# Side-chain choices in a minibinder for a bacterial DNA methyltransferase

The starting design was a 65-residue minibinder, with three helices and a strand, set against a bacterial site-specific, adenine-specific DNA methyltransferase. All structures and binding effects described here are computed estimates, plausible but not measured.

Target sequence: MHALSYLSAKGRAAIVSFPGIFYRGGAEQKIRQYLVDNNFVETVIALAPNLFFGTSIAVNILVLSKHKADTQTQFIDASGLFKSATNNNILEDEHIEQILKLFVDKEDVPHLAKSVSNDEIANDENNYNLSVSSYVEPEDTRELIDIDQLNEDIRKTVANIDRLRAEIDKIVAEIEA

Starting binder: NPERERELTRQARRILLLALKLLKGVGAEALPKLRKRISEAESKEAAAMLKAGESATVVVPEGEQ

The predicted pose of the binder on its target:
């Protein structure tokens, strides 16, 4: 991971990515295990869905820090912080300020922010899952977005990617043989 | 649609700005100065990578405020 080499040089990094790297198994889980076990994960932030044209899937921010004083990871559910526009959701300055305040304060706020020990994240139940929805309970008023359906769609997409990678590997093997 | 592409590029820039402020730990009053440090090209690249399902990484060297 390129972020790890930056972390060793500067001590902090932020990765903006889709949700899958936060919960998928296999090689990604091993990377998350490495990050959590070494206490490199400072904060995970779930942003609003539909911030980008052509996708309804929310992006997340993974904040890494090499020199954390505590062994906790903060989870911030900022998925409700947006302004609706015609074709997409917009992240405004007031939303950015709210996220920054939660991040700096590190205080637990019902439905918005929760700090979780690395030991709990690593336990058998969580198995190094870094998805915000696993730790921060959503408010009842956002019923219309079905997180389980979103996760199911992500699982289907990953399965398709794995199948295609296997097909590519066969083609490469034919060429190299 | 050029107007949609400009809106999405602006959104990517705001997310990169958020990521930069998280790494530097600066408050809202520094936000306009930090916006000038993120180029239009960087914003377009981040928007394209995120739309393609790729990650965008922001790193802050200790010597940059």
């Amino acid at each position: 991971m390129h972020a790890l080499s930056y972390l060793s040089a500067k001590g902090r990094a932020a990765i903006v990515s889709f949700p899958g790297i936060f919960y998928r198994g296999g090689a990604e889980q091993k990377i998350r295990q490495y990050l959590v076990d070494n206490n490199f994960v400072e904060t995970v932030i779930a942003l609003a869905p539909n911030l980008f044209f052509g996708t309804s899937i929310a992006v997340n921010i993974l904040v890494l820090s090499k020199h954390k004083a505590d062994t906790q990871t903060q989870f911030i559910d900022a998925s409700g912080l947006f302004k609706s526009a015609t074709n997409n959701n917009i992240l405004e300055d007031e939303h950015i300020e709210q996220i920054l305040k939660l991040f700096v304060d590190k205080e637990d706020v019902p439905h918005l922010a929760k700090s979780v020990s690395n030991d709990e994240i690593a336990n058998d139940e969580n198995n190094y899952n870094l998805s915000v929805s696993s730790y921060v309970e959503p408010e009842d008023t956002r019923e219309l977005i079905d997180i389980d359906q979103l996760n199911e769609d992500i699982r289907k997409t990953v399965a398709n990617i794995d199948r295609l990678r296997a097909e590519i590997d066969k083609i490469v093997a034919e060429i190299e043989a | 649609n050029p107007e949609r592409e400009r809106e999405l590029t602006r959104q990517a820039r705001r997310i990169l700005l958020l990521a930069l402020k998280l790494l530097k730990g600066v408050g809202a009053e520094a936000l306009p100065k930090l916006r000038k440090r993120i180029s239009e090209a960087e914003s377009k690249e981040a928007a394209a990578m995120l739309k393609a399902g790729e990650s965008a990484t922001v790193v802050v060297p200790e010597g940059e405020q």

The binder's first helix lay along a largely hydrophobic surface. Its Leu8 and Ala12 met target Phe52, while its Leu18 and Leu22 reached target Ile61 and Leu100. From the second helix, Arg35 formed a salt bridge with target Asp93, and the binder's strand paired with the target backbone at Ala14 and Val16. Each trial made a replacement in the best design so far, called the template.

## 1. Ile15 to Gln

Replacing Ile15 with Gln in the first helix was predicted to weaken binding. Isoleucine had rested against target Val16, Leu47 and Phe52, a nonpolar patch that probably suits an amide poorly. The variant could not be placed reliably, so its contacts were uncertain, and Ile15 stayed.

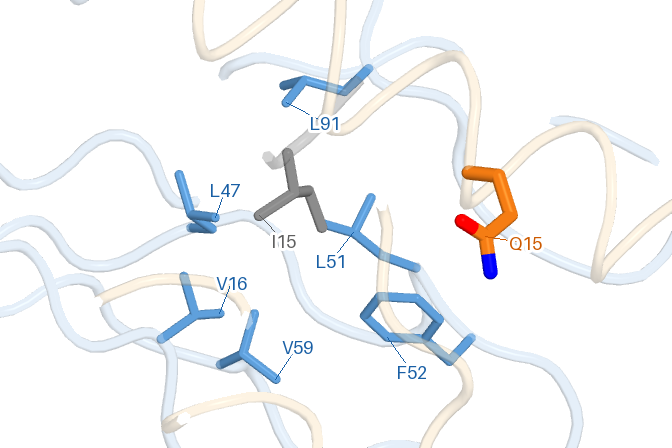
Ile15 to Gln overlaid on the earlier pose, with the old side chain gray, the new one orange, and target residues including Val16, Leu47 and Phe52 blue. The close-ups each come from a single predicted structure, whose polar contacts are dashed; the text goes by what most predictions agree on, which may be fewer bonds.

## 2. Ala56 to Val

Ala56 to Val, in the binder's strand, ranked higher and became the template. Both residues made the same backbone hydrogen bond with target Val16, so no new contact explained the gain. Valine favors extended backbones and may have steadied the strand for pairing.

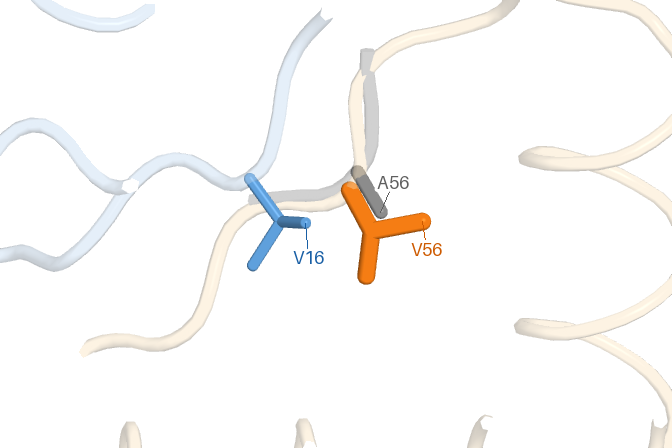
Ala56 to Val beside target Val16.

## 3. Ile15 to Val

Ile15 to Val was predicted to be tolerated, with no gain to carry forward. Valine kept the contacts with target Val16 and Phe52 and also touched Leu47. Elsewhere, binder Lys21 gained a salt bridge to target Glu97, while binder Ala12 lost contact with target Phe52. Set beside the glutamine result, this suggested that nonpolar character mattered more here than exact size.

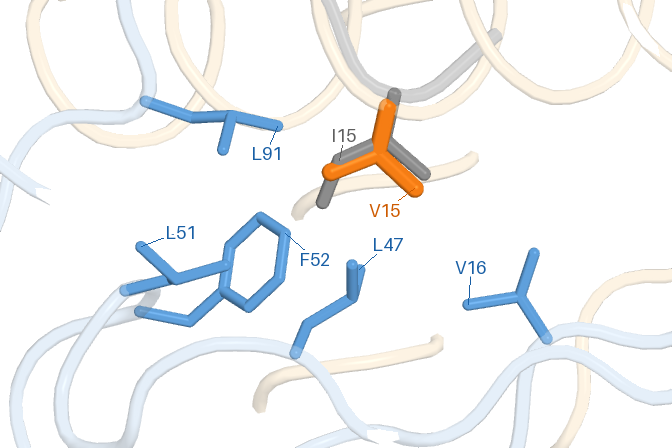
Ile15 to Val among target Val16, Leu47, Leu51, Phe52 and Leu91.

## 4. Gly53 to Leu

Gly53 to Leu, in the loop before the binder's strand, ranked far lower and was dropped. Glycine had only grazed target Phe18, and the variant had no dependable pose. The loop may need a backbone shape that glycine adopts easily, or may have little room for a side chain.

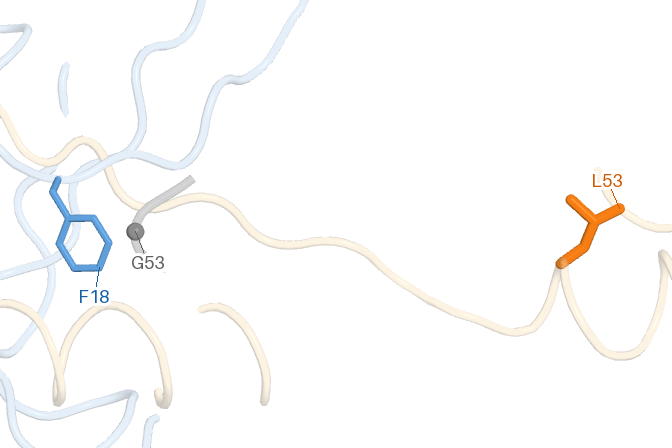
Gly53 to Leu overlaid on the earlier pose, near target Phe18.

## 5. Glu7 to Asp

Changing Glu7 to Asp in the first helix left the ranking about level and the template unchanged. Glutamate had leaned on target Phe53, whereas the shorter aspartate made no consistent contact. That interaction apparently contributed little.

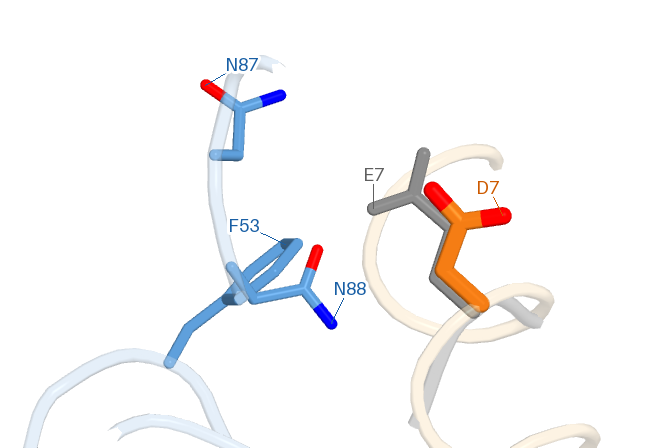
Glu7 to Asp with target Phe53, Asn87 and Asn88.

## 6. Arg14 to Lys

Arg14 to Lys, also in the first helix, was predicted to be neutral, and arginine remained. Either side chain donated a hydrogen bond to the backbone of target Leu91, which probably explains why these long, positive residues were interchangeable.

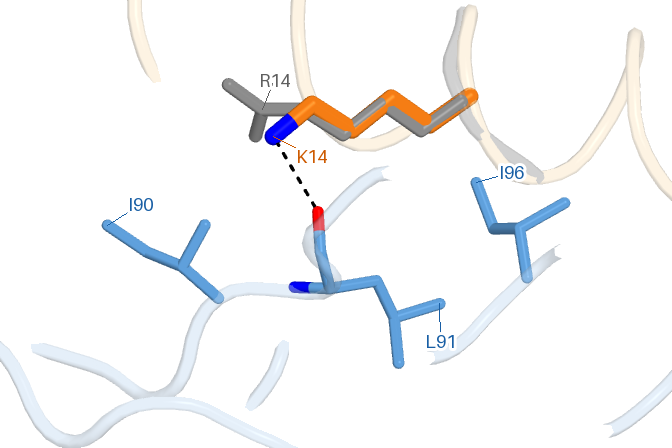
Arg14 to Lys with target Ile90, Leu91 and Ile96.

## 7. Leu8 to Asp

Replacing Leu8 with Asp in the first helix was predicted to strengthen binding greatly, giving a new template. Aspartate preserved leucine's packing against target Phe52 and Phe53 and added a hydrogen bond to the Phe53 backbone. Binder Val26, Leu31 and Lys51 gained contacts with target Val104, Glu97 and Phe52, respectively, although binder Arg14 lost its bond to target Leu91.

Even a loop with aromatic side chains can expose polar backbone groups. A short carboxylate can accept a hydrogen bond from a backbone amide, and this may have helped seat the whole binder.

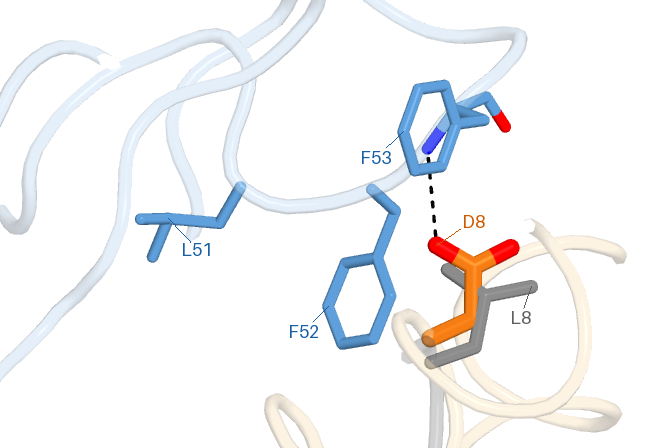
Leu8 to Asp beside target Leu51, Phe52 and Phe53.

## 8. Leu23 to Ala

Leu23 to Ala, at the end of the first helix, was predicted to be advantageous and was carried forward. Leucine had contacted target Arg12, Ala13 and Ala14, with a hydrogen bond from its backbone to Arg12. Alanine merely brushed Arg12 and Ala14.

However, binder Val60 now paired with the backbone of target Arg12, binder Thr57 met target Ile15, and binder Val26 met target Phe103. Removing bulk may have let the neighboring strand settle closer to the target.

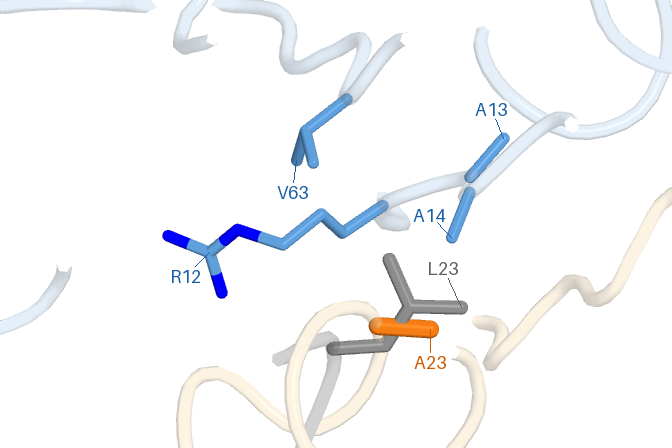
Leu23 to Ala with target Arg12, Ala13, Ala14 and Val63.

## 9. Gly53 to Trp

With Gly53 changed to Trp, the design ranked lower, so glycine stayed. The large ring reached target Phe18 and Ile57, where glycine had scarcely touched Phe18. But binder Val26 lost contact with target Leu100, and binder Gln65 lost its hydrogen bond to target Arg12. As with leucine, a bulky residue may have distorted the loop.

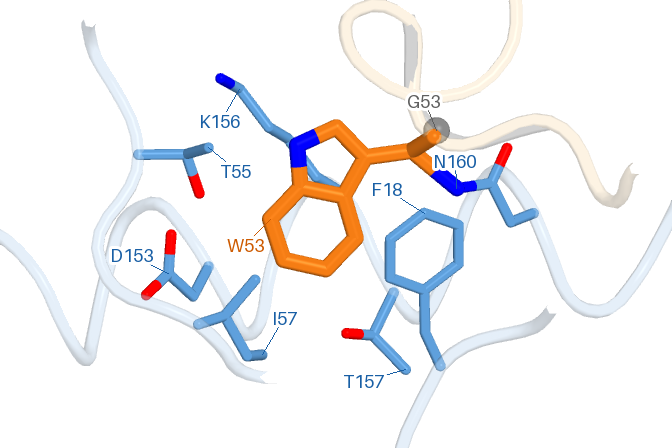
Gly53 to Trp, with the old binder overlaid on the new pose, near target residues including Phe18, Thr55 and Ile57.

## 10. Val58 to His

Val58 to His, in the strand, was predicted to be severely damaging and was not kept. The backbone hydrogen bond with target Ala14 persisted, so the contacts did not explain the drop. Histidine is larger, more polar and less inclined to form strands than valine, and may have unsettled the binder's own structure.

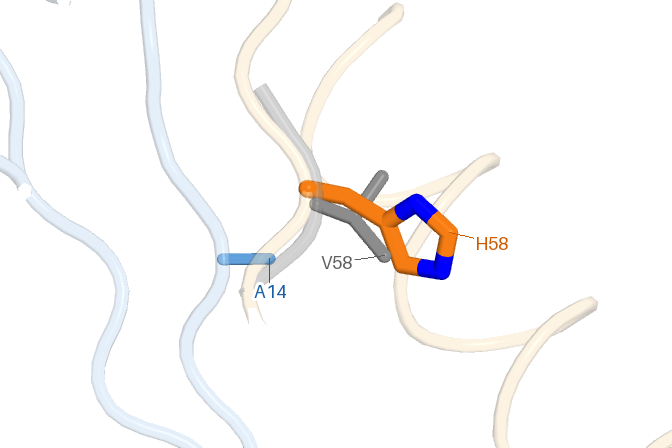
Val58 to His beside target Ala14.

## 11. Glu54 to Gln

The loop replacement Glu54 to Gln ranked about the same as the template, which was retained. Glutamate had skimmed target Val16 and Phe18, and glutamine skimmed only Val16. The negative charge seemed unimportant at this peripheral position.

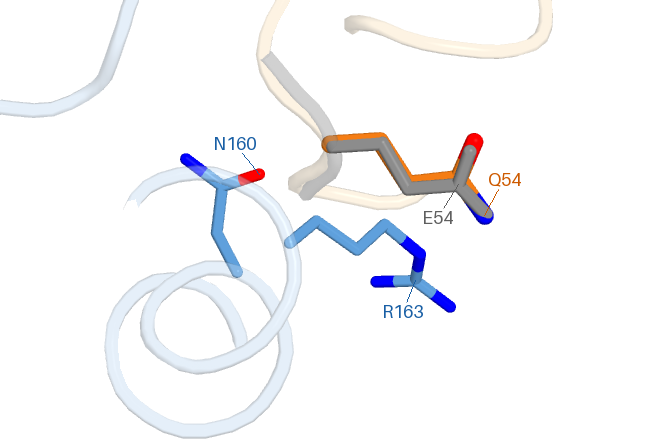
Glu54 to Gln, with the old binder overlaid on the new pose, and target Asn160 and Arg163.

## 12. Leu18 to Phe

Leu18 to Phe, in the first helix, was predicted to weaken binding sharply and was discarded. Leucine had nestled among target Leu47, Ile61, Ile96, Ile99 and Leu100. Phenylalanine touched all of these and Ile45 too, but binder Val26 lost target Leu100 and Phe103, and binder Gln65 lost target Arg12. The rigid ring probably overfilled the pocket, disturbing contacts farther away.

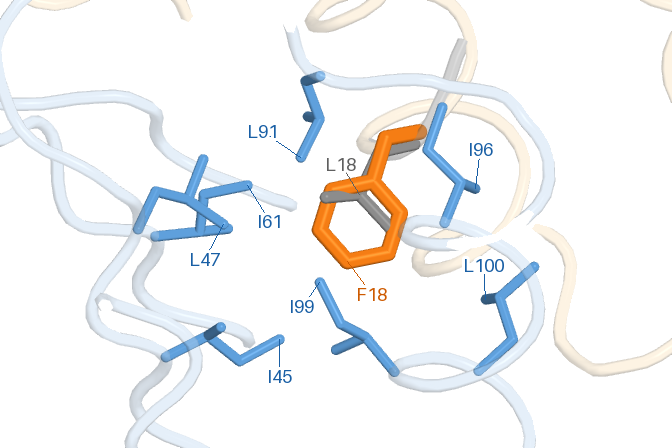
Leu18 to Phe amid target residues including Ile45, Leu47, Ile61, Ile96, Ile99 and Leu100.

## 13. Glu62 to Asp

Glu62 to Asp, in the binder's tail, ranked lower and was set aside. Glutamate had made only glancing contact with target Lys10 and Gly11. Aspartate packed against Lys10, while the bond from binder Gln65 to target Arg12 disappeared. Since the charge was conserved, a shift of the tail was a plausible cause.

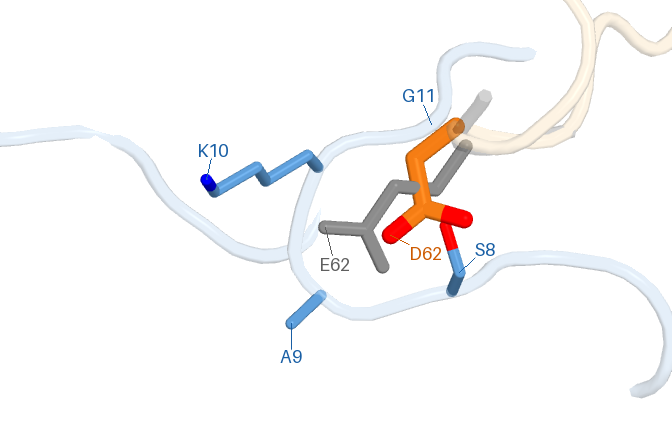
Glu62 to Asp with target Ser8, Ala9, Lys10 and Gly11.

## 14. Gln11 to His

Changing Gln11 to His in the first helix was predicted to be highly damaging, so glutamine remained. It had hydrogen-bonded to the backbone of target Leu51, Asn89 and Leu91. Histidine lost the Asn89 bond and traded packing against target Leu51 for Ile90, while still touching Phe52.

Binder Arg14 gained contacts with target Leu91 and Ile96, but binder Leu31 and Gln65 lost theirs with target Asp93 and Arg12, respectively. A rigid ring probably could not reproduce the bonding geometry of the flexible amide.

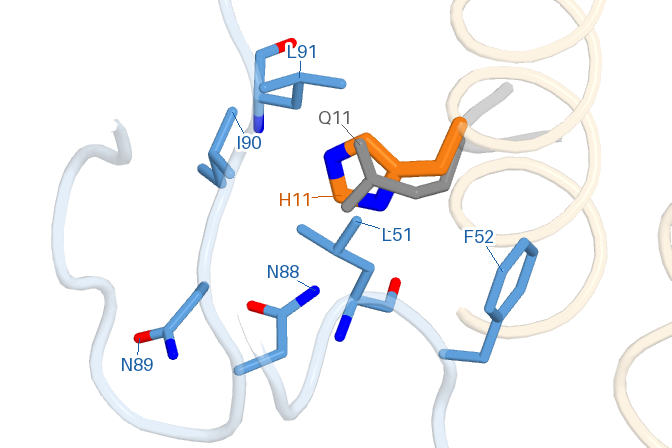
Gln11 to His with target Leu51, Phe52 and Asn88 through Leu91.

## 15. Thr57 to Lys

Thr57 to Lys, in the strand, was predicted to weaken binding and was not adopted. Lysine kept threonine's contact with target Ile15 and also reached Ala3, but binder Gln65 lost its bond to target Arg12. Threonine, like valine, branches at the beta carbon, and its preference for strands may have outweighed the extra reach.

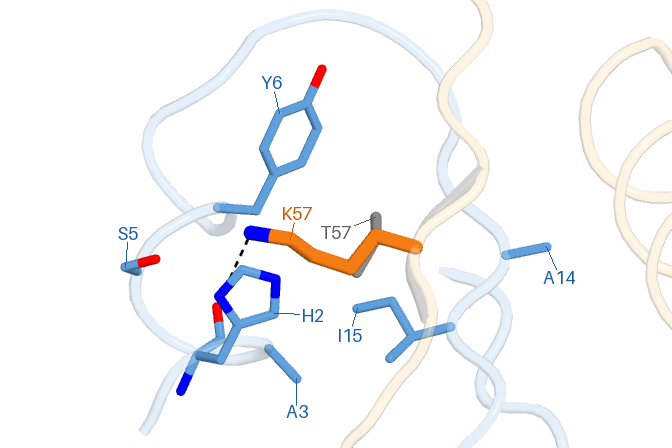
Thr57 to Lys near target residues including Ala3, Tyr6 and Ile15.

## 16. Glu62 to Gln

Replacing Glu62 with Gln lowered the ranking, and the template stood. Like aspartate, glutamine turned a faint touch on target Lys10 into packing, and binder Gln65 again lost target Arg12. Added packing between binder Ser55 and target Ser17 did not compensate. Both the length and the charge of glutamate may have helped position the tail.

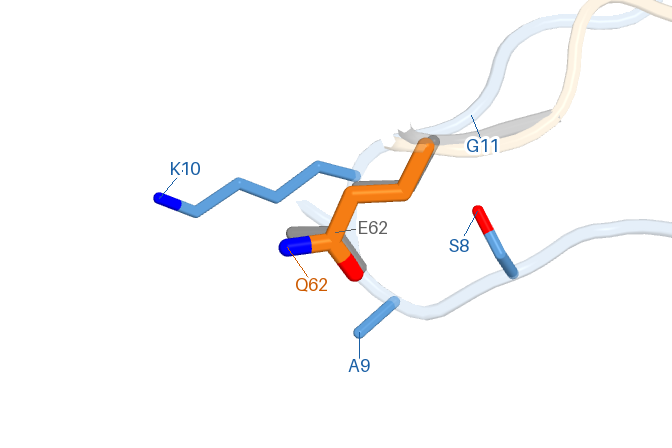
Glu62 to Gln with target Ser8, Ala9, Lys10 and Gly11.

## 17. Lys21 to Ile

Lys21 to Ile, in the first helix, was predicted to be tolerated but did not displace the template. Both residues lay against target Leu100, suggesting that lysine's hydrocarbon stem already sufficed. Binder Ala28 and Ser55 gained packing with target Glu97 and Ser17, respectively, perhaps offsetting binder Val26's lost contacts with target Leu100, Phe103 and Val104.

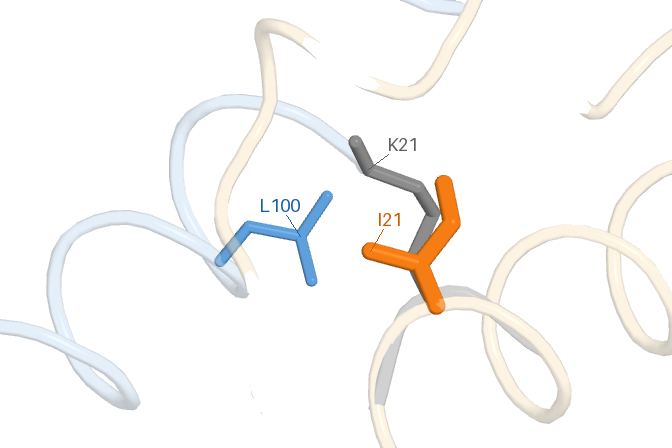
Lys21 to Ile beside target Leu100.

## The final design and what the target wants

The best design combined Ala56 to Val, Leu8 to Asp and Leu23 to Ala. It ranked far higher than the start, and its interface was predicted with confidence.

Final binder: NPEREREDTRQARRILLLALKLAKGVGAEALPKLRKRISEAESKEAAAMLKAGESVTVVVPEGEQ

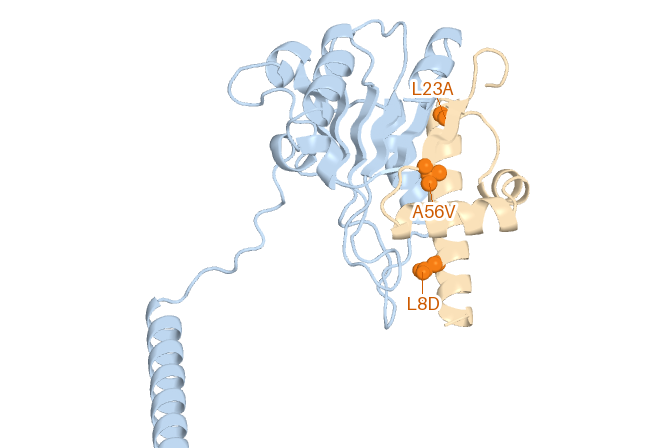
The final complex, with the target pale blue, the binder pale orange and the side chains that differ from the start as orange spheres.

The predictions favor a first helix that offers polar groups to the target's loop backbones and aliphatic groups to its hydrophobic surface. On the binder, that means Asp8 and Gln11 for hydrogen bonding, Ile or Val at position 15, and Leu18 in the pocket, with a small residue at position 23. Binder Leu22, Val26, Leu31, Arg35 and Leu50 also contributed contacts, although they were not varied.

For backbone pairing with target Arg12, Ala14 and Val16, the predictions favor a binder strand with beta-branched Val56, Thr57 and Val58, flanked by Gly53 and Glu62. Binder positions 7, 14, 21 and 54 each tolerated the replacement tried.

They argue against a polar amide at binder position 15, rings at 11, 18 or 58, bulk at 53, lysine at 57, and shortening or neutralizing Glu62. Several such replacements gained a local contact while losing others, so a side chain is best judged by its predicted effect on the whole interface.